Researcher: The target is bacterial ribonuclease H: MYILNQNVIEIYTDGSCHNNYNIGAWASILLVANKKTIFKGTVQNTTHNRMELLAVIKAIEFSNENYKHSLLKIYTDSQYVFRIPERMEKLKKNNFHTKKGIPLHNNDLVQILIRQIEENTIEFIKVKAHQKTESDNINYNTEVDKIARQAVRDVVKNTY

The starting minibinder is: MLKMPKSTPKQVKLAKETGKKYSWQTKERIKKVKKELLKEISAKELKELASYFQKDENVEKYVKKKGLKPSDLKYMFRQRNILILVVQIL

Structure prediction before any mutation:
């Protein structure tokens, strides 16, 4: 049990967005077969929830390109992302519109994620926000959060 | 070299339906799947199935031998992955 199963990919995701500048960043850490891969990107004119979605979407895209048929364990502290699978059948039934007939916020990314969920085997794991340990243990949820927040700060510094 | 596990028609049907039904999981859903599977096969048999099918080639051999359509391969890989999750909490 001490050798990672090459059929299992652990994915830690986070998004960050500067509310005043609307500059966002997404980050993902993928762990598979004793390899650690870090992805990140920045986006202008965006929101925090779009970055949370994008972090997951990008990680699944990479997994599909490199590790076909793998089980994806996705760690997120976003209640918004975590709740999408239970809502997905209702969203499809309503054609991704609200009760008042207005298109769902982020429906473009939500549709992509739902297709990815249907095409893969995914275990979603909700992580508590702001959980700290007093030990020096490595915490990939903390690391991915730091990467996303730093990417936002860097773009803001270089732009403003 | 592991031999292909024998499967009853019930076990094959359950595996295929589980694969079609459960594309996303939480701990609660995996616990429910575990309960259902243990009604049909033992924990020892579940571990043997997981060990055999963790190799992608064995999933492909099984699909071919049973005459399943190539389109069913996706669901059989999903079922294999769900089996991995169940075995992890035995």
């Amino acid at each position: 049990m001490y050798i990672l199963n090459q059929n299992v990919i652990e994915i830690y995701t986070d998004g960050s967005c500067h509310n005043n500048y609307n500059i966002g960043a997404w980050a993902s850490i993928l762990l598979v077969a004793n390899k650690k891969t870090i992805f990140k990107g920045t986006v202008q004119n965006t929101t925090h929830n779009r970055m949370e979605l994008l972090a997951v979407i990008k990680a699944i895209e990479f997994s599909n390109e490199n590790y076909k048929h793998s089980l994806l364990k996705i760690y997120t502290d976003s209640q918004y992302v975590f709740r999408i699978p239970e809502r997905m059948e209702k969203l499809k039934k309503n054609n991704f519109h609200t009760k008042k007939g207005i298109p769902l916020h982020n429906n473009d990314l939500v549709q992509i994620l739902i297709r990815q969920i249907e095409e893969n085997t995914i275990e979603f794991i909700k992580v508590k926000a702001h959980q700290k340990t007093e030990s020096d243990n490595i915490n990939y949820n903390t690391e991915v959060d730091k990467i996303a927040r730093q990417a936002v700060r860097d773009v803001v510094k270089n732009t403003y | 070299m592991l031999k292909m596990p024998k499967s009853t028609p019930k076990q094959v049907k359950l595996a295929k339906e589980t694969g079609k039904k459960y594309s996303w999981q939480t701990k609660e859903r995996i616990k429910k799947v575990k309960k259902e599977l243990l009604k049909e096969i033992s924990a020892k048999e579940l571990k043997e199935l997981a060990s055999y099918f963790q190799k992608d080639e064995n999933v492909e051999k099984y699909v071919k031998k049973k005459g399943l359509k190539p389109s069913d391969l996706k669901y059989m890989f999903r079922q294999r992955n769900i089996l991995i999750l169940v075995v992890q909490i035995l």

How does it sit?

Modeller: Every structure and effect here is computed, not measured. In a binder loop, W24 rests against target P85, E86, M88 and I117, while Q25 pairs backbones with a target strand at I122 and F124. The binder's fifth helix lies across target H69, L71 and T121.

Researcher: Binder S23 grazes target I117, E118 and N120 through I122; Q88 hydrogen-bonds to target K73. Does S to T at position 23, with Q to Y at 88, compromise recognition?

Modeller: Yes, predicted recognition falls sharply from the starting baseline. No reliable pose emerges; either larger side chain might fit poorly.

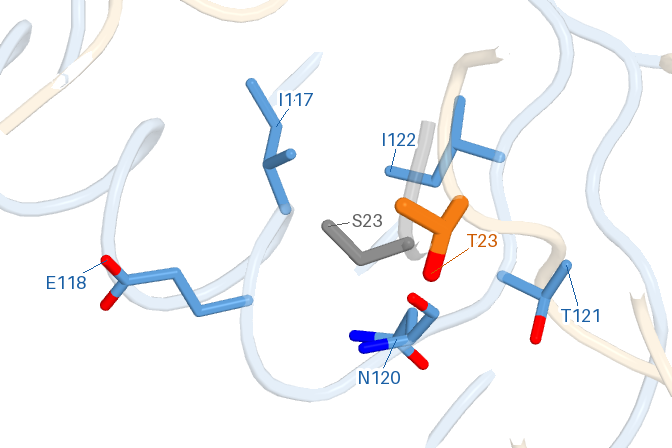
S to T at 23 near target I117 and E118, with the old side chain gray, the new orange and the target blue. The close-ups each come from a single predicted structure, whose polar contacts are dashed; the text goes by what most predictions agree on, which may be fewer bonds.

Researcher: Take S to V at position 23, with T to Y at 26, which lacks steady contact. Is affinity gained or lost?

Modeller: Much predicted affinity is lost, and placement is uncertain. Both replacements at 23 branch near the backbone, possibly straining the loop, but neither comes alone.

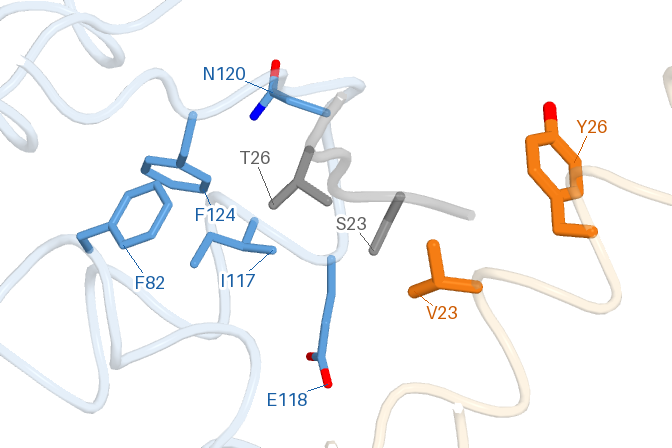
S to V at 23 and T to Y at 26, overlaid near target F82 and I117.

Researcher: K74 touches target E119, and L85 target L71 and E123. Would K to N at position 74, with L to Y at 85, bind better or worse than the baseline?

Modeller: Worse, in the prediction, with no dependable pose. Tyrosine may crowd leucine's site.

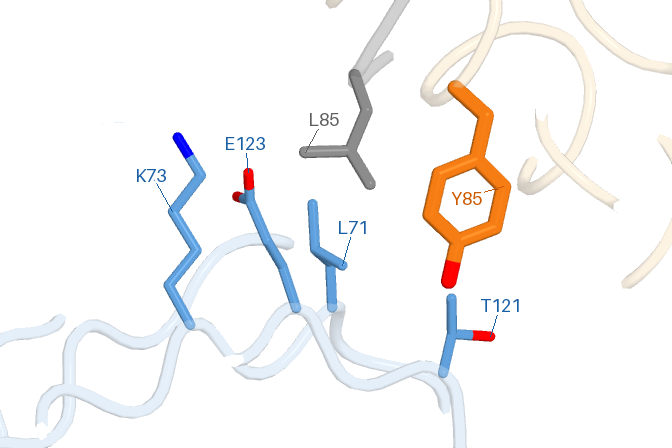
L to Y at 85, overlaid near target L71 and E123.

Researcher: Q25 also touches target E123; R78 touches target T121 and hydrogen-bonds to E118's backbone. Is binding better or worse after Q to L at position 25 and R to N at 78?

Modeller: Far worse, as modelled. Placement is unresolved, but asparagine may lack the reach needed at 78.

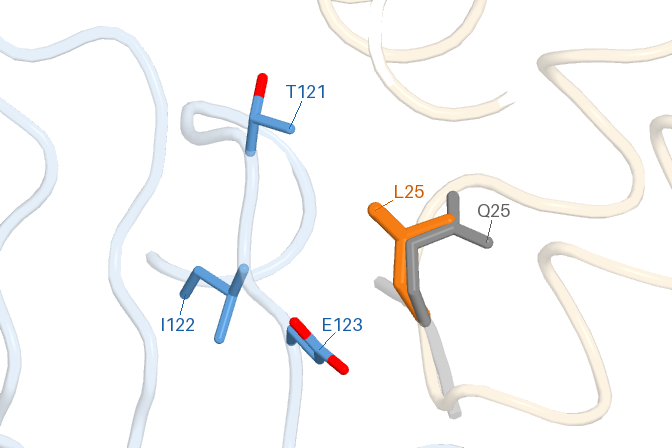
Q to L at 25 beside target I122 and E123.

Researcher: How is binding affected by R to F at that same position 78, with T to I at 18, which has no steady contact?

Modeller: Positively, by prediction, and this becomes the baseline. F78 trades the hydrogen bond for packing against target E119 and N120, while I18 stays uninvolved. Binder T26 now meets target F82, and binder N81 hydrogen-bonds to target T121. A flat ring plausibly suits this helix end, though either substitution could contribute.

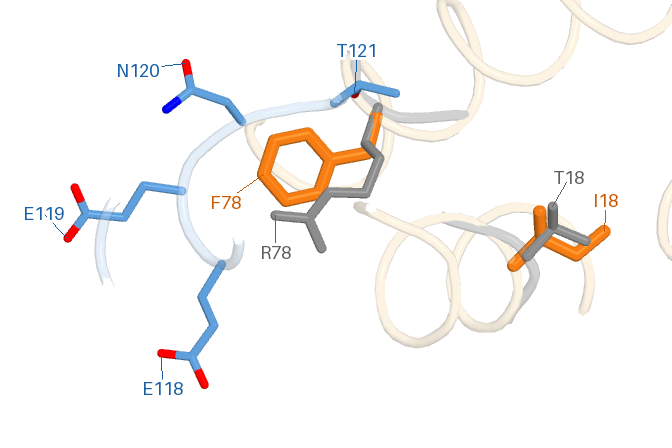
R to F at 78 and T to I at 18, with target E119 and N120.

Researcher: Q54's backbone hydrogen-bonds to target N7, and F77 leans on target H69. Should Q to E at position 54, with F to M at 77, enhance or reduce affinity?

Modeller: A large reduction is expected, without a clear pose. Losing ring packing against histidine may matter.

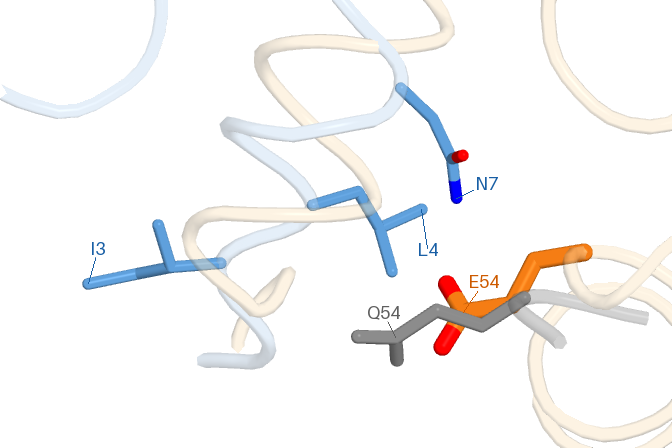
Q to E at 54, overlaid near target L4 and N7.

Researcher: T26 touches target F82; S51 has no steady partner. Does T to G at position 26, with S to Y at 51, compromise recognition?

Modeller: Yes, severely in the prediction, which leaves docking uncertain. Glycine removes the contacting side chain and may loosen the loop.

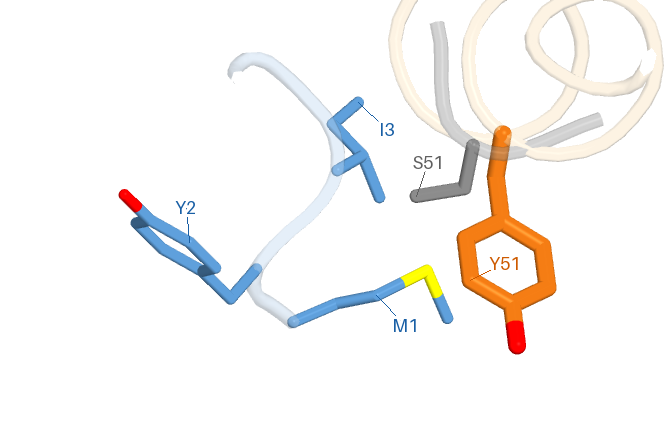
S to Y at 51 near target M1, Y2 and I3.

Researcher: K74 now grazes target E118, and I84 covers target V8 and L71. Does K to Y at position 74, with I to T at 84, gain or lose affinity?

Modeller: It loses substantial predicted affinity and any trustworthy pose. Smaller, polar threonine probably covers that hydrophobic patch poorly.

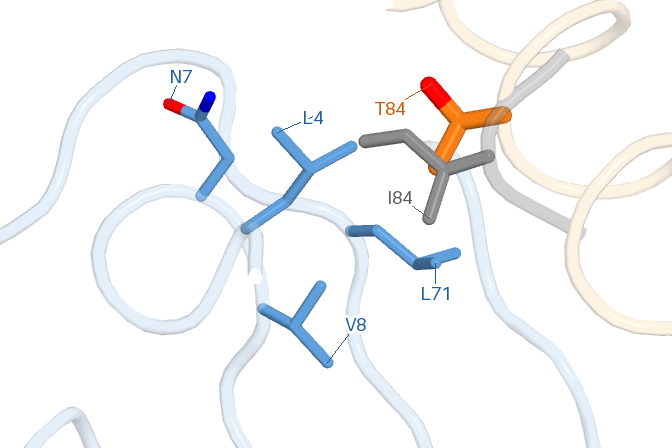
I to T at 84, overlaid near target V8 and L71.

Researcher: F78 meets target E119 and N120, and L85 target L71 and E123. Would F to M at position 78, with L to F at 85, bind better or worse?

Modeller: Far worse than the baseline, as computed. M78 keeps target N120 and gains a backbone hydrogen bond to T121, but loses E119. F85 adds target K73 and T121, while binder N81 loses its bond to T121. Broader contact at 85 apparently need not mean better fit.

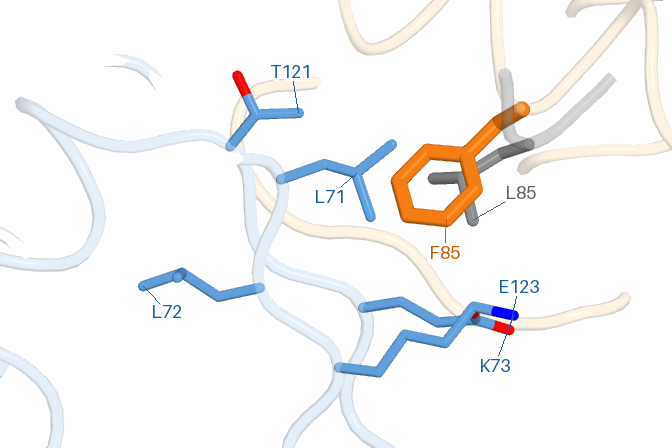
L to F at 85 beside target L71, K73 and E123.

Researcher: Q25 pairs with the target strand; I30 lacks steady contact. Is binding better or worse after Q to M at position 25 and I to T at 30?

Modeller: Predicted binding is far better, so both join the baseline. M25 keeps the backbone bonds to target I122 and F124 and the packing against E123, while T30 stays uninvolved. Binder N81 and Q88 lose their hydrogen bonds to target T121 and K73. These contacts don't explain the gain.

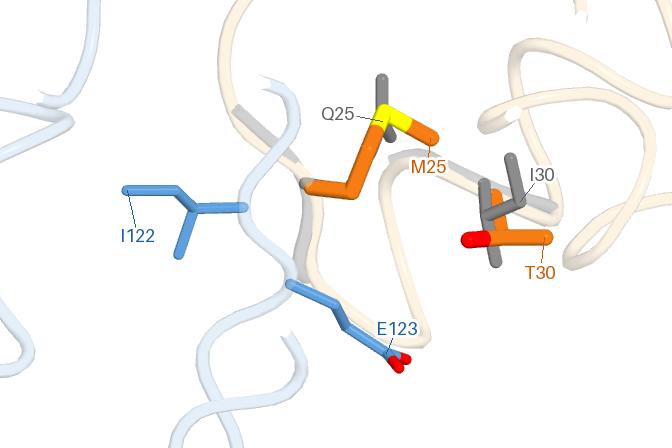
Q to M at 25 and I to T at 30, with target I122 and E123.

Researcher: K74 now forms a salt bridge with target E119; I84 still covers target V8 and L71. How do K to D at position 74 and I to V at 84 affect binding?

Modeller: Very negatively, in a prediction with no settled pose. Aspartate may repel E119, and valine offers less hydrophobic surface.

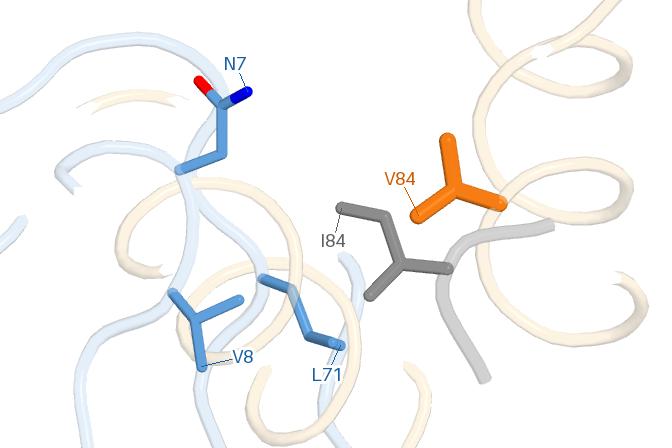
I to V at 84, overlaid near target V8 and L71.

Researcher: F77 touches target H69, whose backbone hydrogen-bonds with binder R80. Is F to M at position 77, with R to N at 80, affinity-enhancing or reducing?

Modeller: It is expected to be strongly reducing. Placement is unclear, but both substitutions could weaken the hold on that target loop.

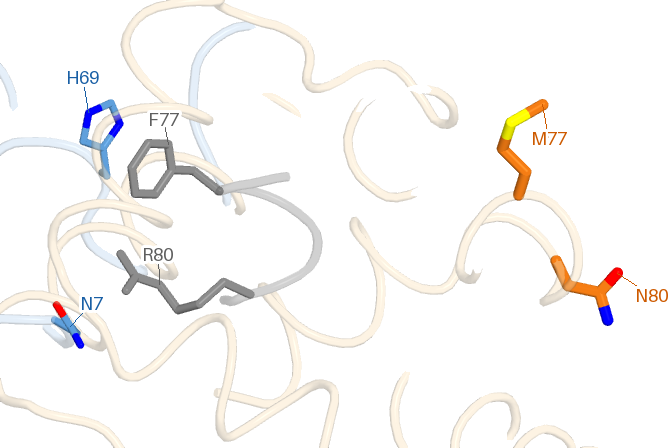
F to M at 77 and R to N at 80, overlaid near target N7 and H69.

Researcher: M25 holds the target strand, and F78 target E119 and N120. Does M to L at position 25, with F to R at 78, compromise recognition?

Modeller: Yes, predicted recognition suffers. L25 keeps the strand contacts and R78 regains target E118's backbone, but the binder shifts. W24 leaves target M88 and I117, and Q54 leaves target N7. Those losses may outweigh new links, including binder D56's salt bridge to target K68.

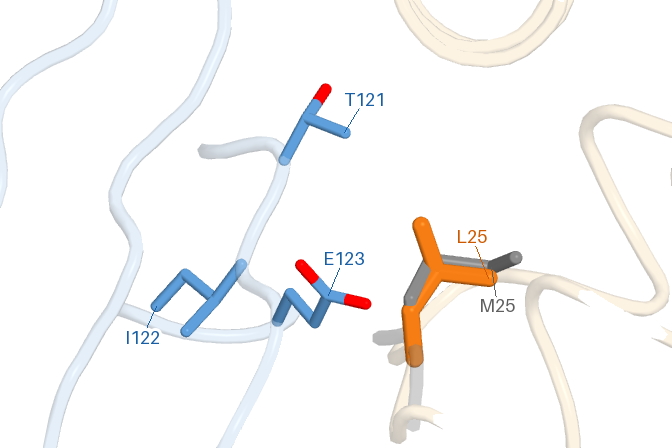
M to L at 25 beside target I122 and E123.

Researcher: W24 lies against target P85, E86, M88 and I117; D56 skims target N7, K68 and H69. Does W to F at position 24, with D to S at 56, gain or lose affinity?

Modeller: Modelled affinity drops steeply, with no convincing pose. The smaller ring may underfill tryptophan's site.

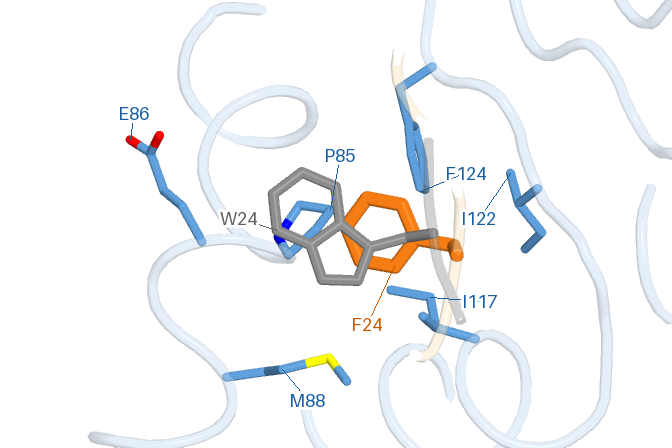
W to F at 24, overlaid near target P85, M88 and I117.

Researcher: Consider W to Y at that position 24, with L to I at 85, which touches target L71 and E123. Would this mutant bind better or worse?

Modeller: Much worse, by prediction. Y24 keeps target P85, M88 and I117, adds F124 and hydrogen-bonds to E86's backbone; I85 keeps leucine's partners. Binder N81 and Q88 regain their hydrogen bonds, but T26 loses target F82, and K74 and F78 lose target E119. Extra hydrogen bonds seemingly cannot compensate.

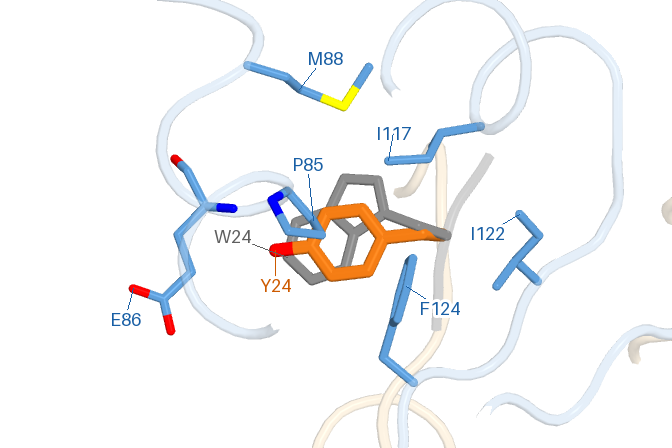
W to Y at 24 beside target P85, E86 and F124.

Researcher: From the same baseline contacts, is binding better or worse after W to E at position 24 and F to I at 78?

Modeller: Far worse, as computed, with placement unresolved. Both rings disappear, and glutamate's charge probably suits the largely hydrophobic site badly.

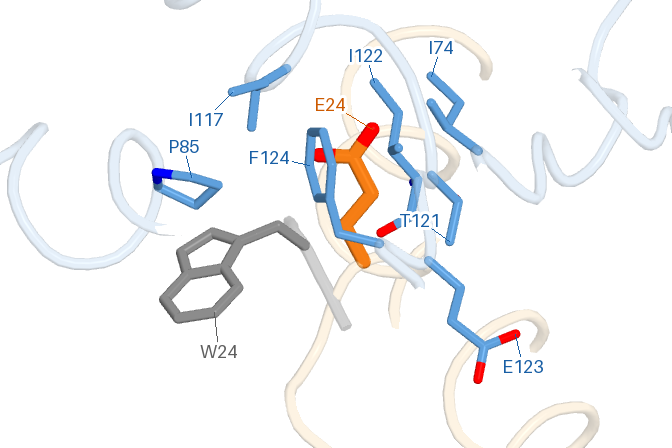
W to E at 24, overlaid near target P85, I117 and F124.

Researcher: K74 and F78 both engage target E119. How is binding affected by K to Y at position 74 and F to N at 78?

Modeller: Predicted binding weakens greatly, without a reliable pose. Removing both charge and ring plausibly releases E119.

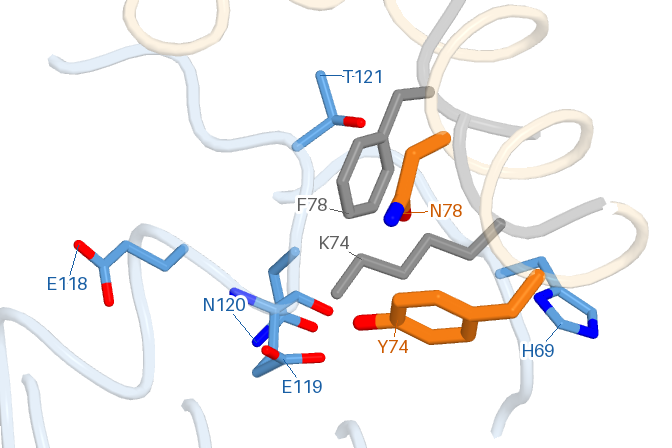
F to N at 78 and K to Y at 74, overlaid near target E119 and N120.

Researcher: Which design is best overall?

Modeller: The one carrying T to I at 18, Q to M at 25, I to T at 30 and R to F at 78. Its interface is confidently modelled, and its predicted binding far exceeds the starting design's.

Its sequence is: MLKMPKSTPKQVKLAKEIGKKYSWMTKERTKKVKKELLKEISAKELKELASYFQKDENVEKYVKKKGLKPSDLKYMFFQRNILILVVQIL

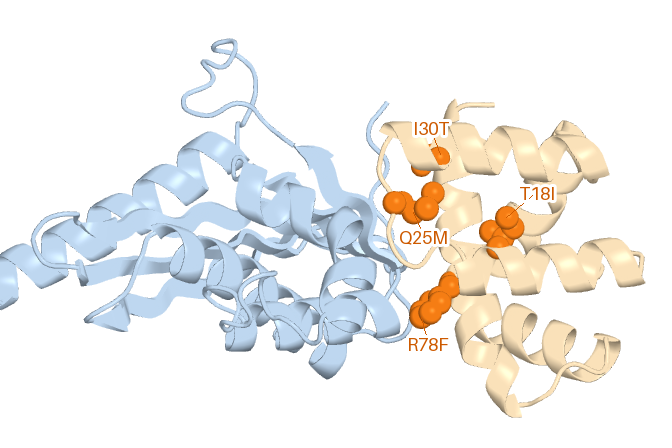
The final complex, with the target pale blue, the binder pale orange and substituted side chains as orange spheres.

Researcher: What does this target want from a binder?

Modeller: The predictions favor a loop with tryptophan at 24, methionine at 25 pairing backbones with the target strand, and threonine at 26 against target F82. Along the helix, they favor positive charge at 74 for target E119, aromatic rings at 77 and 78, hydrogen-bond donors at 80 and 81 for target H69's backbone, and isoleucine at 84 and leucine at 85 over target L71.

They disfavor smaller or charged residues at 24, glycine at 26, negative charge at 74, losing either helix ring, and reshaping 84 or 85. Because the substitutions come in pairs, each individual preference remains an inference.